# Tuning a nanobody against a Bacteroidota RraB domain

The target was a Bacteroidota protein containing a regulator of ribonuclease activity B (RraB) domain.

Target sequence, possibly one domain of the protein: MQTDLTQLKSIFIKMNEDGFDTKSSLKWSFYFIDTRKDKLELLFRELKDYNYVIEKFDFNKDDEWVLQVSKIDSLTPEKLHKRNIAFNELADFYDAKLYDGWDVEKL

The site was largely helical, mixing aromatic and leucine side chains with charged ones. The binder was a 116-residue nanobody.

Starting sequence: QLQLVESGGGLVQAGGSLRLSCTASGSVYGIGWFRQGPGKEREFVAYIKWNGGFTYYADSVKGRFTISRDNAKNTLYLQMNSLKSEDTAVYYCAARDADEEFHVVWGKGTRVTVSS

Co-folded model of the target and the binder:
């Protein structure tokens, strides 16, 4: 996943304008993709130990597994930028195809 | 700063065996081996979670390679048996740092050459 701190700062401004309180705890989701389920299961073994939970883990129409994990967290643009860099590295370490991105929802 | 030092690479005949070592200077969450052959992309070989000993192997090495650890020496091993010319590569150890969230540290690599 490509990540840019200036772009994230702009996104957080827009989120606040649209009624998200980005300074509060929110439910943050993160998406990992691979053609093999067992590689994503290996990656989740670590995420589970850091209090992530599975929201969805499905095989899609493009013959790929998609792992959606979530955590209740209070993230800033700087923290999310670091998380995106770290999750790109984590995907590479566990030999997953890619870290595909994030989204957020209100609690 | 977590550092990793590999050793044990060398020249070995096809069908032979070799053991690689990787010593970590600090705490790791999990640690594994990767390799890069001539003209190839880096590929995963094997992983071990430090606590509990859960292991995972690439299909290409299952049954031939064994990953293990020595907690007292903070050292990871890769026992490589029934070596093939396709196993010729620079072998890297890589670790998930236990003290820095999701940070990955890489060793400098050790060369393995399998002669036919």
């Amino acid at each position: 996943m490509q990540t840019d701190l200036t772009q994230l700062k702009s996104i957080f401004i827009k989120m606040n304008e649209d009624g998200f309180d980005t300074k509060s705890s929110l439910k943050w989701s993160f998406y990992f993709i691979d053609t093999r389920k067992d590689k994503l299961e290996l990656l989740f073994r670590e995420l589970k130990d850091y209090n992530y939970v599975i929201e969805k883990f499905d095989f899609n129409k493009d013959d790929e597994w998609v792992l959606q994990v979530s955590k209740i967290d209070s993230l800033t643009p700087e923290k999310l930028h670091k998380r995106n860099i770290a999750f790109n590295e984590l995907a590479d370490f566990y030999d997953a195809k890619l870290y595909d991105g994030w989204d957020v929802e209100k609690l | 700063q977590l550092q990793l030092v590999e050793s044990g690479g060398g020249l070995v005949q096809a069908g032979g065996s070799l053991r690689l070592s990787c010593t970590a200077s600090g705490s790791v969450y999990g640690i594994g081996w990767f390799r890069q052959g001539p003209g190839k992309e880096r590929e995963f070989v094997a992983y071990i979670k430090w606590n509990g000993g859960f292991t995972y192997y690439a299909d290409s090495v299952k049954g031939r390679f064994t990953i293990s650890r020595d907690n007292a020496k903070n050292t990871l091993y890769l026992q490589m048996n029934s070596l093939k010319s396709e196993d010729t590569a620079v072998y890297y150890c890589a670790a998930r740092d236990a003290d820095e969230e999701f940070h990955v540290v890489w060793g400098k690599g050790t060369r393995v050459t399998v002669s036919s």

Numbering runs sequentially along each chain and follows no antibody scheme. Every structure and binding outcome here was predicted from modeling, and none was measured. Each trial mutated the best design so far, called the parent sequence.

## Trial 1: Y47R, E101P

Binder Tyr47 lay against target Leu42, Phe93 and Tyr94, hydrogen-bonding to the last, while binder Glu101 grazed target Arg83 and Ala86. Carrying Y47R and E101P, the binder was greatly impaired in predicted binding relative to the parent sequence. No reliable complex emerged. Arginine probably suited that hydrophobic patch poorly, although the mutations were not separated.

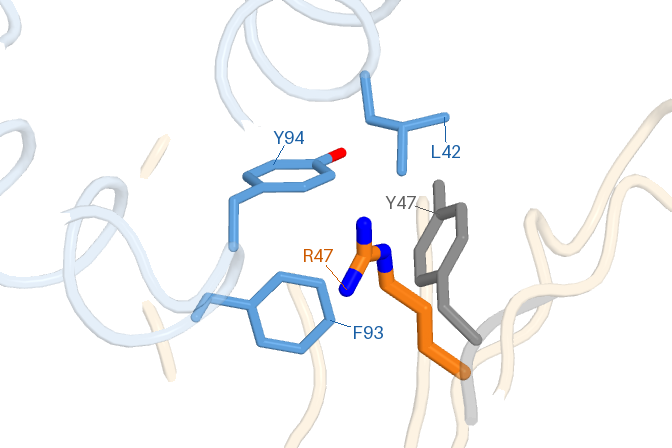
Y47R is shown with the old side chain gray, the new one orange, and target Leu42, Phe93 and Tyr94 blue. These views use one predicted model apiece and draw its polar contacts as dashes; only those that persist from model to model count as bonds in the text.

## Trial 2: N51S, F54S, R96V

Binder Asn51 had no lasting contact, and Phe54 covered target Leu42 and Arg45. Binder Arg96 touched target Phe93 and formed a salt bridge with Glu46. Swapping in these mutations left a much weaker predicted binder. Its placement was uncertain; losing the Phe54 ring was one plausible cause.

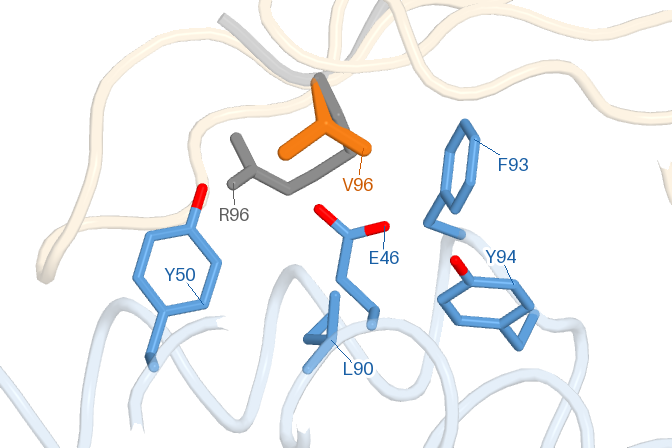
R96V is shown with target Glu46, Leu90 and Phe93.

## Trial 3: I31M

Binder Ile31 only brushed target Phe93. With I31M, the binder was predicted to bind more readily, and the mutation was kept. Methionine touched that ring just as lightly, so the contacts did not explain the gain.

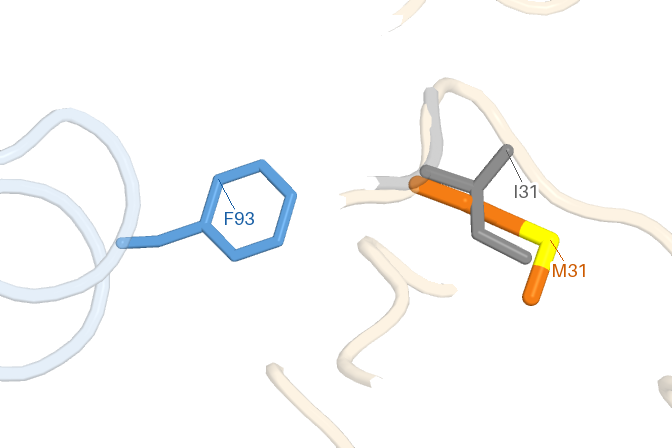
I31M is shown beside target Phe93.

## Trial 4: A95R, R96Y

Binder Ala95 skimmed target Phe93, while binder Arg96 met target Leu90 and Phe93 and paired with Glu46. Carrying both mutations, the binder was severely impaired in modeled binding. No dependable pose resulted, perhaps because the new side chains could not both be accommodated.

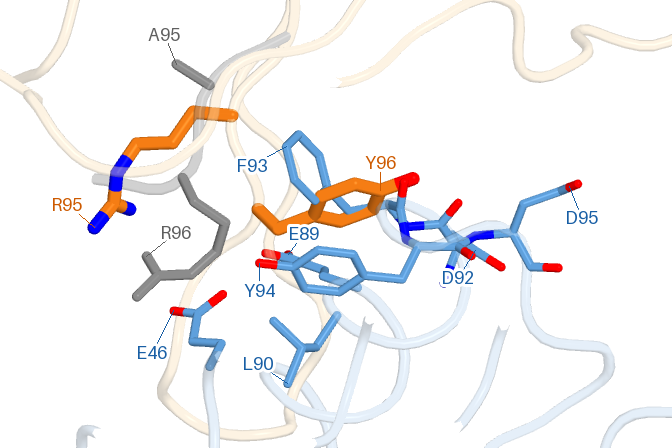
A95R and R96Y are laid onto the parent's pose near target Glu46, Leu90 and Phe93.

## Trial 5: K49F

Binder Lys49 formed a salt bridge with target Asp49. Swapping in K49F gave a far weaker predicted binder. The ring settled against target Leu42 and Arg45 instead. Binder Phe102 also lost contact with target Glu46, and binder Val104 its backbone hydrogen bond to target Glu89. A flexible, basic side chain seemed to suit this charged neighborhood better than a rigid ring.

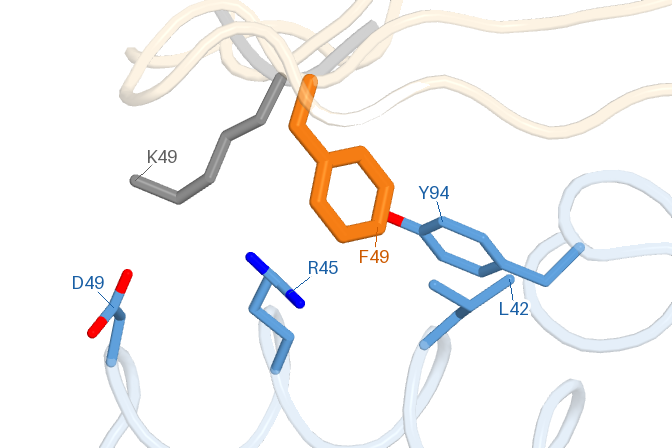
K49F is shown with target Leu42, Arg45 and Asp49.

## Trial 6: F54Y, E101P, H103L

Binder Phe54 rested on target Leu42 and Arg45. Binder Glu101 grazed target Lys71, Arg83 and Ala86, and binder His103 grazed target Glu89. With these mutations, the binder was expected to bind much less readily.

Tyr54 kept its partners, Pro101 reached target Tyr50, and Leu103 made no stable contact. Losses elsewhere included the backbone hydrogen bond from binder Val104 to target Glu89, suggesting a disturbed loop, though no single mutation could be blamed.

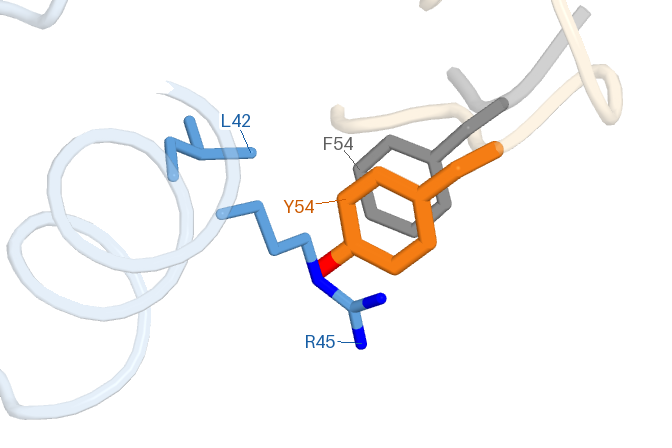
F54Y is shown with target Leu42 and Arg45.

## Trial 7: Y47F

Binder Tyr47 contacted target Leu42, Phe93 and Tyr94, with a hydrogen bond to Tyr94. Carrying Y47F, the binder was greatly impaired in computed binding. The ring kept its neighbors but lost the bond, and binder Tyr29 parted from target Tyr50. The hydroxyl apparently mattered, whether for bonding or for positioning the ring.

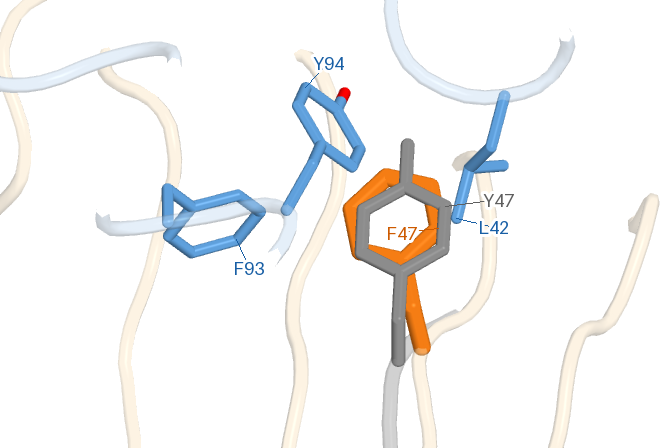
Y47F is shown with target Leu42, Phe93 and Tyr94.

## Trial 8: G52D, R96V, E101P

Binder Gly52 had no regular partner, and Glu101 made only glancing contacts. Binder Arg96 touched target Leu90 and Phe93 and paired with Glu46. Swapping in all three mutations left a stronger predicted binder, which became the parent sequence.

Asp52 formed a salt bridge with target Arg45, although binder Lys49 now also approached that like charge. Val96 gave up target Glu46 but kept the hydrophobic contacts, and Pro101 leaned on target Tyr50. The new contacts may have outweighed the lost bridge. R96V and E101P had each appeared in a losing combination, so a group's failure need not condemn its members.

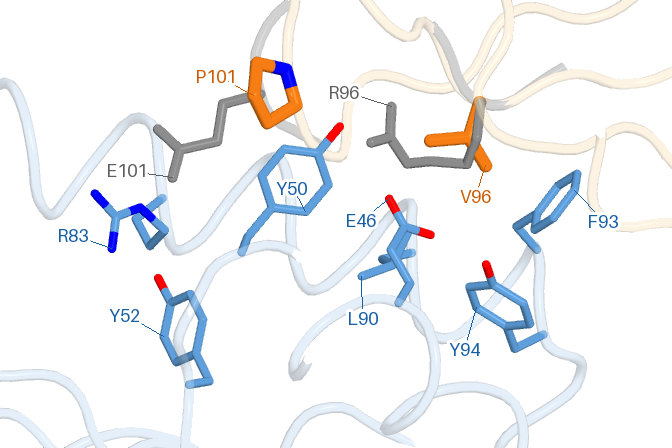
R96V and E101P are shown with target Glu46, Tyr50, Leu90 and Phe93.

## Trial 9: A94V, A98M

Binder Ala94 sat against target Phe93, and binder Ala98 brushed target Tyr50. With both mutations, the binder was predicted to bind far less readily. The complex could not be placed reliably. Branched valine may have crowded target Phe93, though methionine could have contributed.

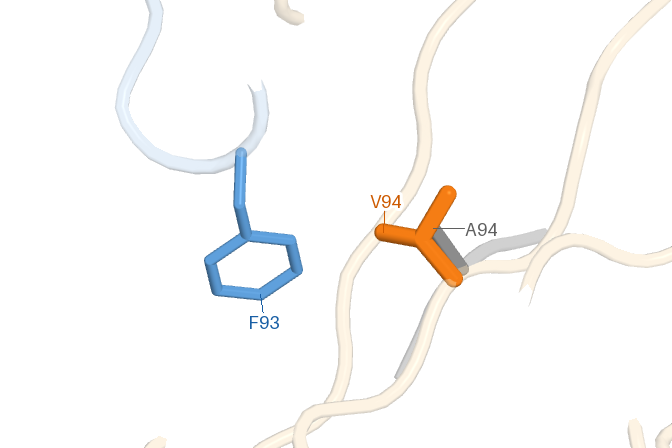
A94V is shown beside target Phe93.

## Trial 10: F54E, A94Y, F102N

Binder Phe54 touched target Leu42 and Arg45, and binder Ala94 touched target Phe93. Binder Phe102 nestled among target Glu46, Leu47, Tyr50, Tyr52, Arg83, Phe87 and Leu90. Carrying these mutations, the binder was severely impaired in predicted binding. No trustworthy pose remained. Replacing the rings with polar groups, or enlarging the alanine, could each have been responsible.

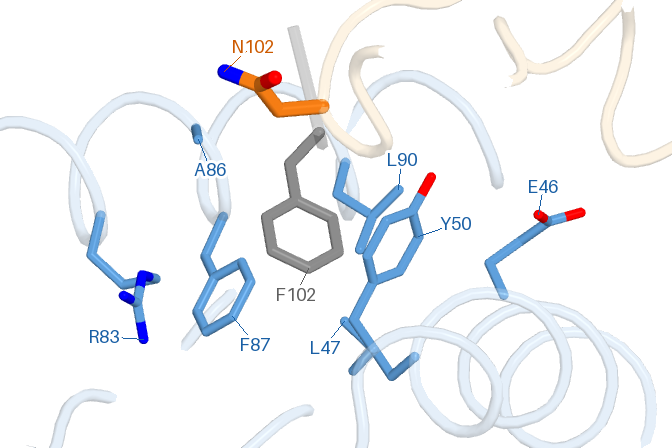
F102N is shown with target Leu47, Tyr50, Phe87 and Leu90.

## Trial 11: F54Y, A98S, F102Y

Binder Phe54 covered target Leu42 and Arg45, binder Ala98 grazed target Tyr50, and binder Phe102 filled the pocket just described. Swapping in these mutations left a much weaker modeled binder.

Tyr54 and Ser98 retained the old contacts. Tyr102 hydrogen-bonded to target Tyr52 and reached Ala86, but left Glu46 and Leu90. Binder Val96 also lost target Leu90. The added hydroxyl may have unseated the ring from its largely hydrophobic pocket.

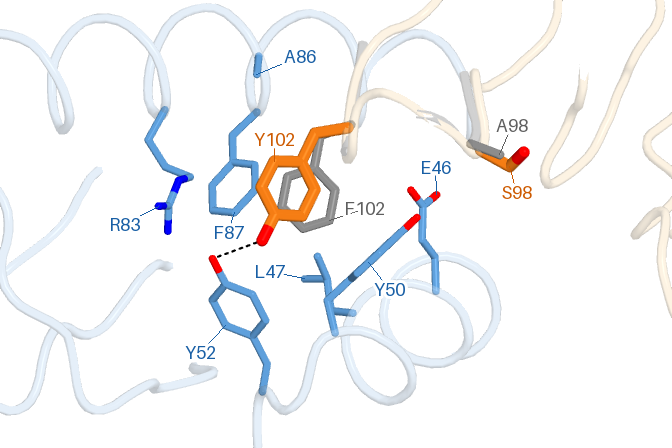
F102Y and A98S are shown with target Leu47, Tyr50, Tyr52 and Phe87.

## Trial 12: F54Y

Binder Phe54, lying on target Leu42 and Arg45, was now mutated alone. With F54Y, the binder was predicted to bind about as before, and the parent sequence stayed. Tyrosine made the same contacts. This tolerance pointed to the other mutations as the likely trouble in trials 6 and 11.

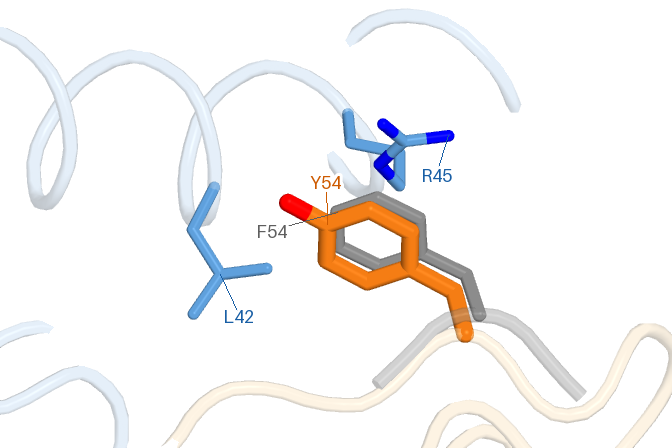
F54Y is shown beside target Leu42 and Arg45.

## Trial 13: Y56W

Binder Tyr56 touched target Asp38 and Leu42, hydrogen-bonding to the aspartate. Carrying Y56W, the binder was impaired in predicted binding. Tryptophan preserved the packing but lost the bond, and a new hydrogen bond from binder His103 to target Glu89 apparently did not compensate.

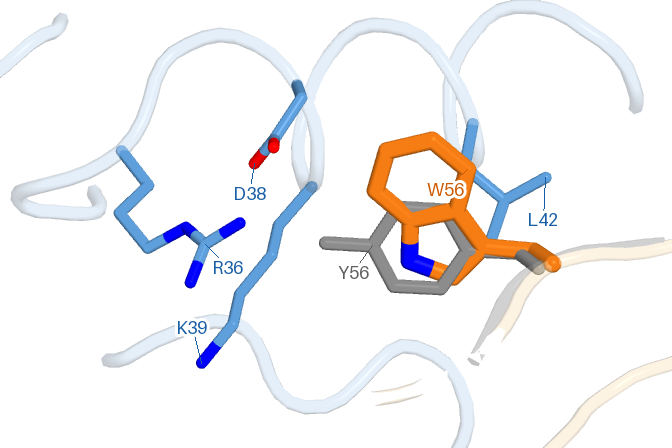
Y56W is shown with target Arg36, Asp38, Lys39 and Leu42.

## Trial 14: G30A, K49R

Binder Gly30 scarcely reached target Phe93, while binder Lys49 paired with target Asp49 and lay near Arg45. Swapping in G30A and K49R gave a stronger predicted binder, and both were carried forward.

Ala30 now pressed against target Phe93. Arg49 lost the salt bridge and lay along target Arg45 despite their like charges. Binder Tyr56 gained target Lys39, while losses included the hydrogen bond from binder Tyr47 to target Tyr94. Added packing may explain the gain, though neither mutation was isolated.

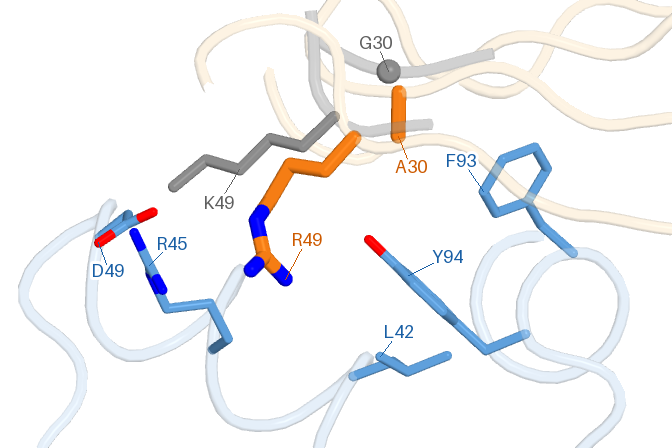
G30A and K49R are shown with target Arg45, Asp49 and Phe93.

## Trial 15: Y29K, R49Y

Binder Tyr29 touched target Glu46 and hydrogen-bonded to Asp49, while binder Arg49 flanked target Arg45. With both mutations, the binder was expected to bind less readily.

Lys29 formed a salt bridge with target Asp49, and Tyr49 hydrogen-bonded to the backbone of target Leu42. However, binder Tyr56 lost target Asp38, and binder Asp59 lost its salt bridge with target Arg36. Those losses probably outweighed the local gains.

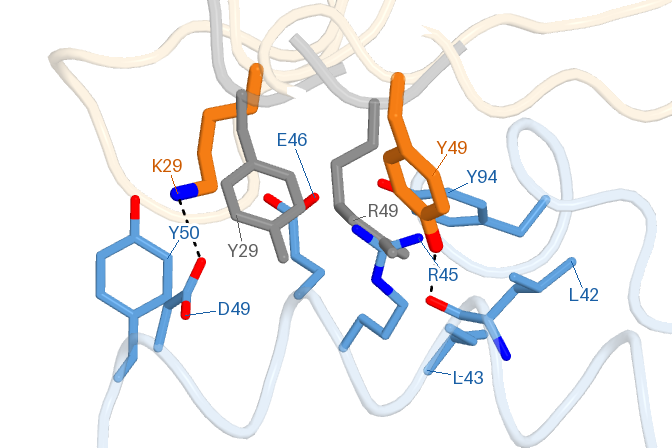
Y29K and R49Y are shown with target Leu42, Arg45, Glu46 and Asp49.

## Trial 16: A30T, P101N

Binder Ala30 and Pro101 rested on target Phe93 and Tyr50, respectively. Carrying A30T and P101N, the binder was greatly impaired in computed binding.

Thr30 added hydrogen bonds to target Glu46 and Tyr94, but Asn101 merely grazed target Ala86. Binder Glu100 gained contacts, while binder Tyr29 and Tyr56 lost some. Burying a polar group or losing proline's rigidity may have cost more than the new bonds returned.

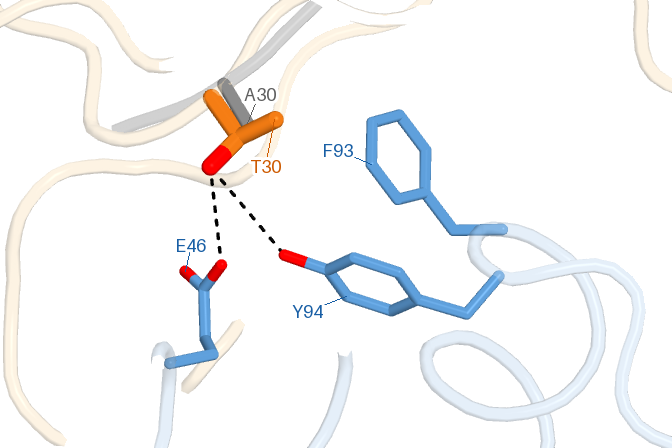
A30T is shown with target Glu46, Phe93 and Tyr94.

## Trial 17: D52W

In this parent sequence, binder Asp52 only brushed target Arg45. Swapping in D52W left a far weaker predicted binder. Tryptophan covered target Leu42 and Arg45, but binder Arg49 and Tyr56 lost target Arg45 and Asp38, respectively. The bulky ring probably displaced its neighbors, and it removed a negative charge near two arginines.

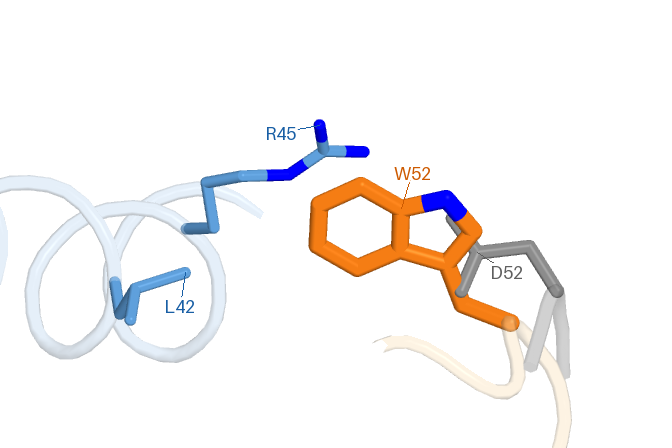
D52W is shown with target Leu42 and Arg45.

## Trial 18: G32Y, A94V

Binder Gly32 skimmed target Phe93, and binder Ala94 sat against it. With G32Y and A94V, the binder was predicted to bind much less readily. No convincing complex formed, plausibly because there was too little room beside that ring for larger residues.

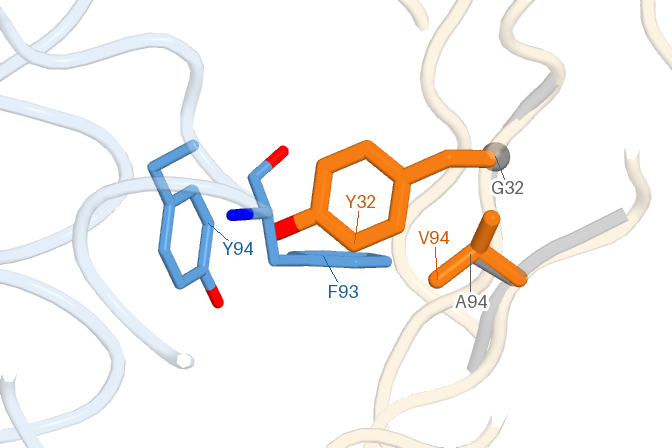
G32Y and A94V are laid onto the parent's pose near target Phe93 and Tyr94.

## The final design and what the target wants

The best design came from trial 14 and carried G30A, I31M, K49R, G52D, R96V and E101P. Its modeled interface was confident, and its predicted binding far exceeded that of the starting design.

Final sequence: QLQLVESGGGLVQAGGSLRLSCTASGSVYAMGWFRQGPGKEREFVAYIRWNDGFTYYADSVKGRFTISRDNAKNTLYLQMNSLKSEDTAVYYCAAVDADEPFHVVWGKGTRVTVSS

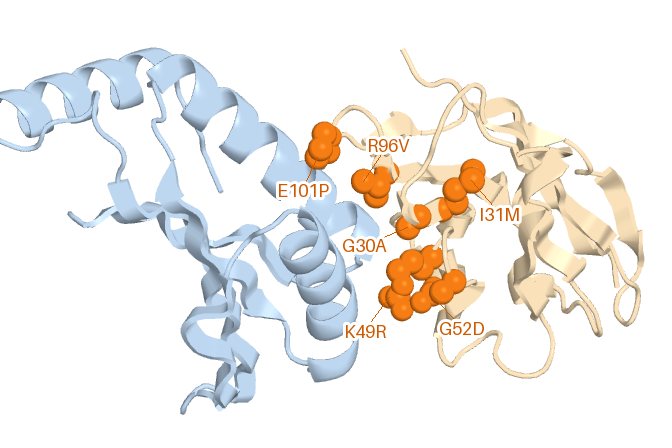
The final complex is shown with the target pale blue, the binder pale orange and the mutated side chains as orange spheres.

The predictions favored a close hydrophobic fit around target Phe93, supplied by binder Ala30, Phe34, Tyr47, Ala94, Val96 and Val104. They also favored binder Phe102 in the pocket lined by target Leu47, Tyr50, Phe87 and Leu90, with binder Pro101 alongside. Methionine helped at binder position 31 for no visible reason.

Around target Leu42, the predictions preferred tyrosine at binder positions 47 and 56 and accepted phenylalanine or tyrosine at 54. The best design had a flexible basic residue at 49 and aspartate at 52. Its polar links joined binder Tyr29, Tyr56 and Asp59 to target Asp49, Asp38 and Arg36, respectively.

The predictions disfavored aromatic rings at binder position 49 and tryptophan at 52 or 56. Larger residues at 32 or 94 and polar replacements at 102 also fared poorly, though only in tests that included other mutations. New hydrogen bonds and salt bridges did not guarantee better predicted binding, so each should be weighed against the contacts lost elsewhere.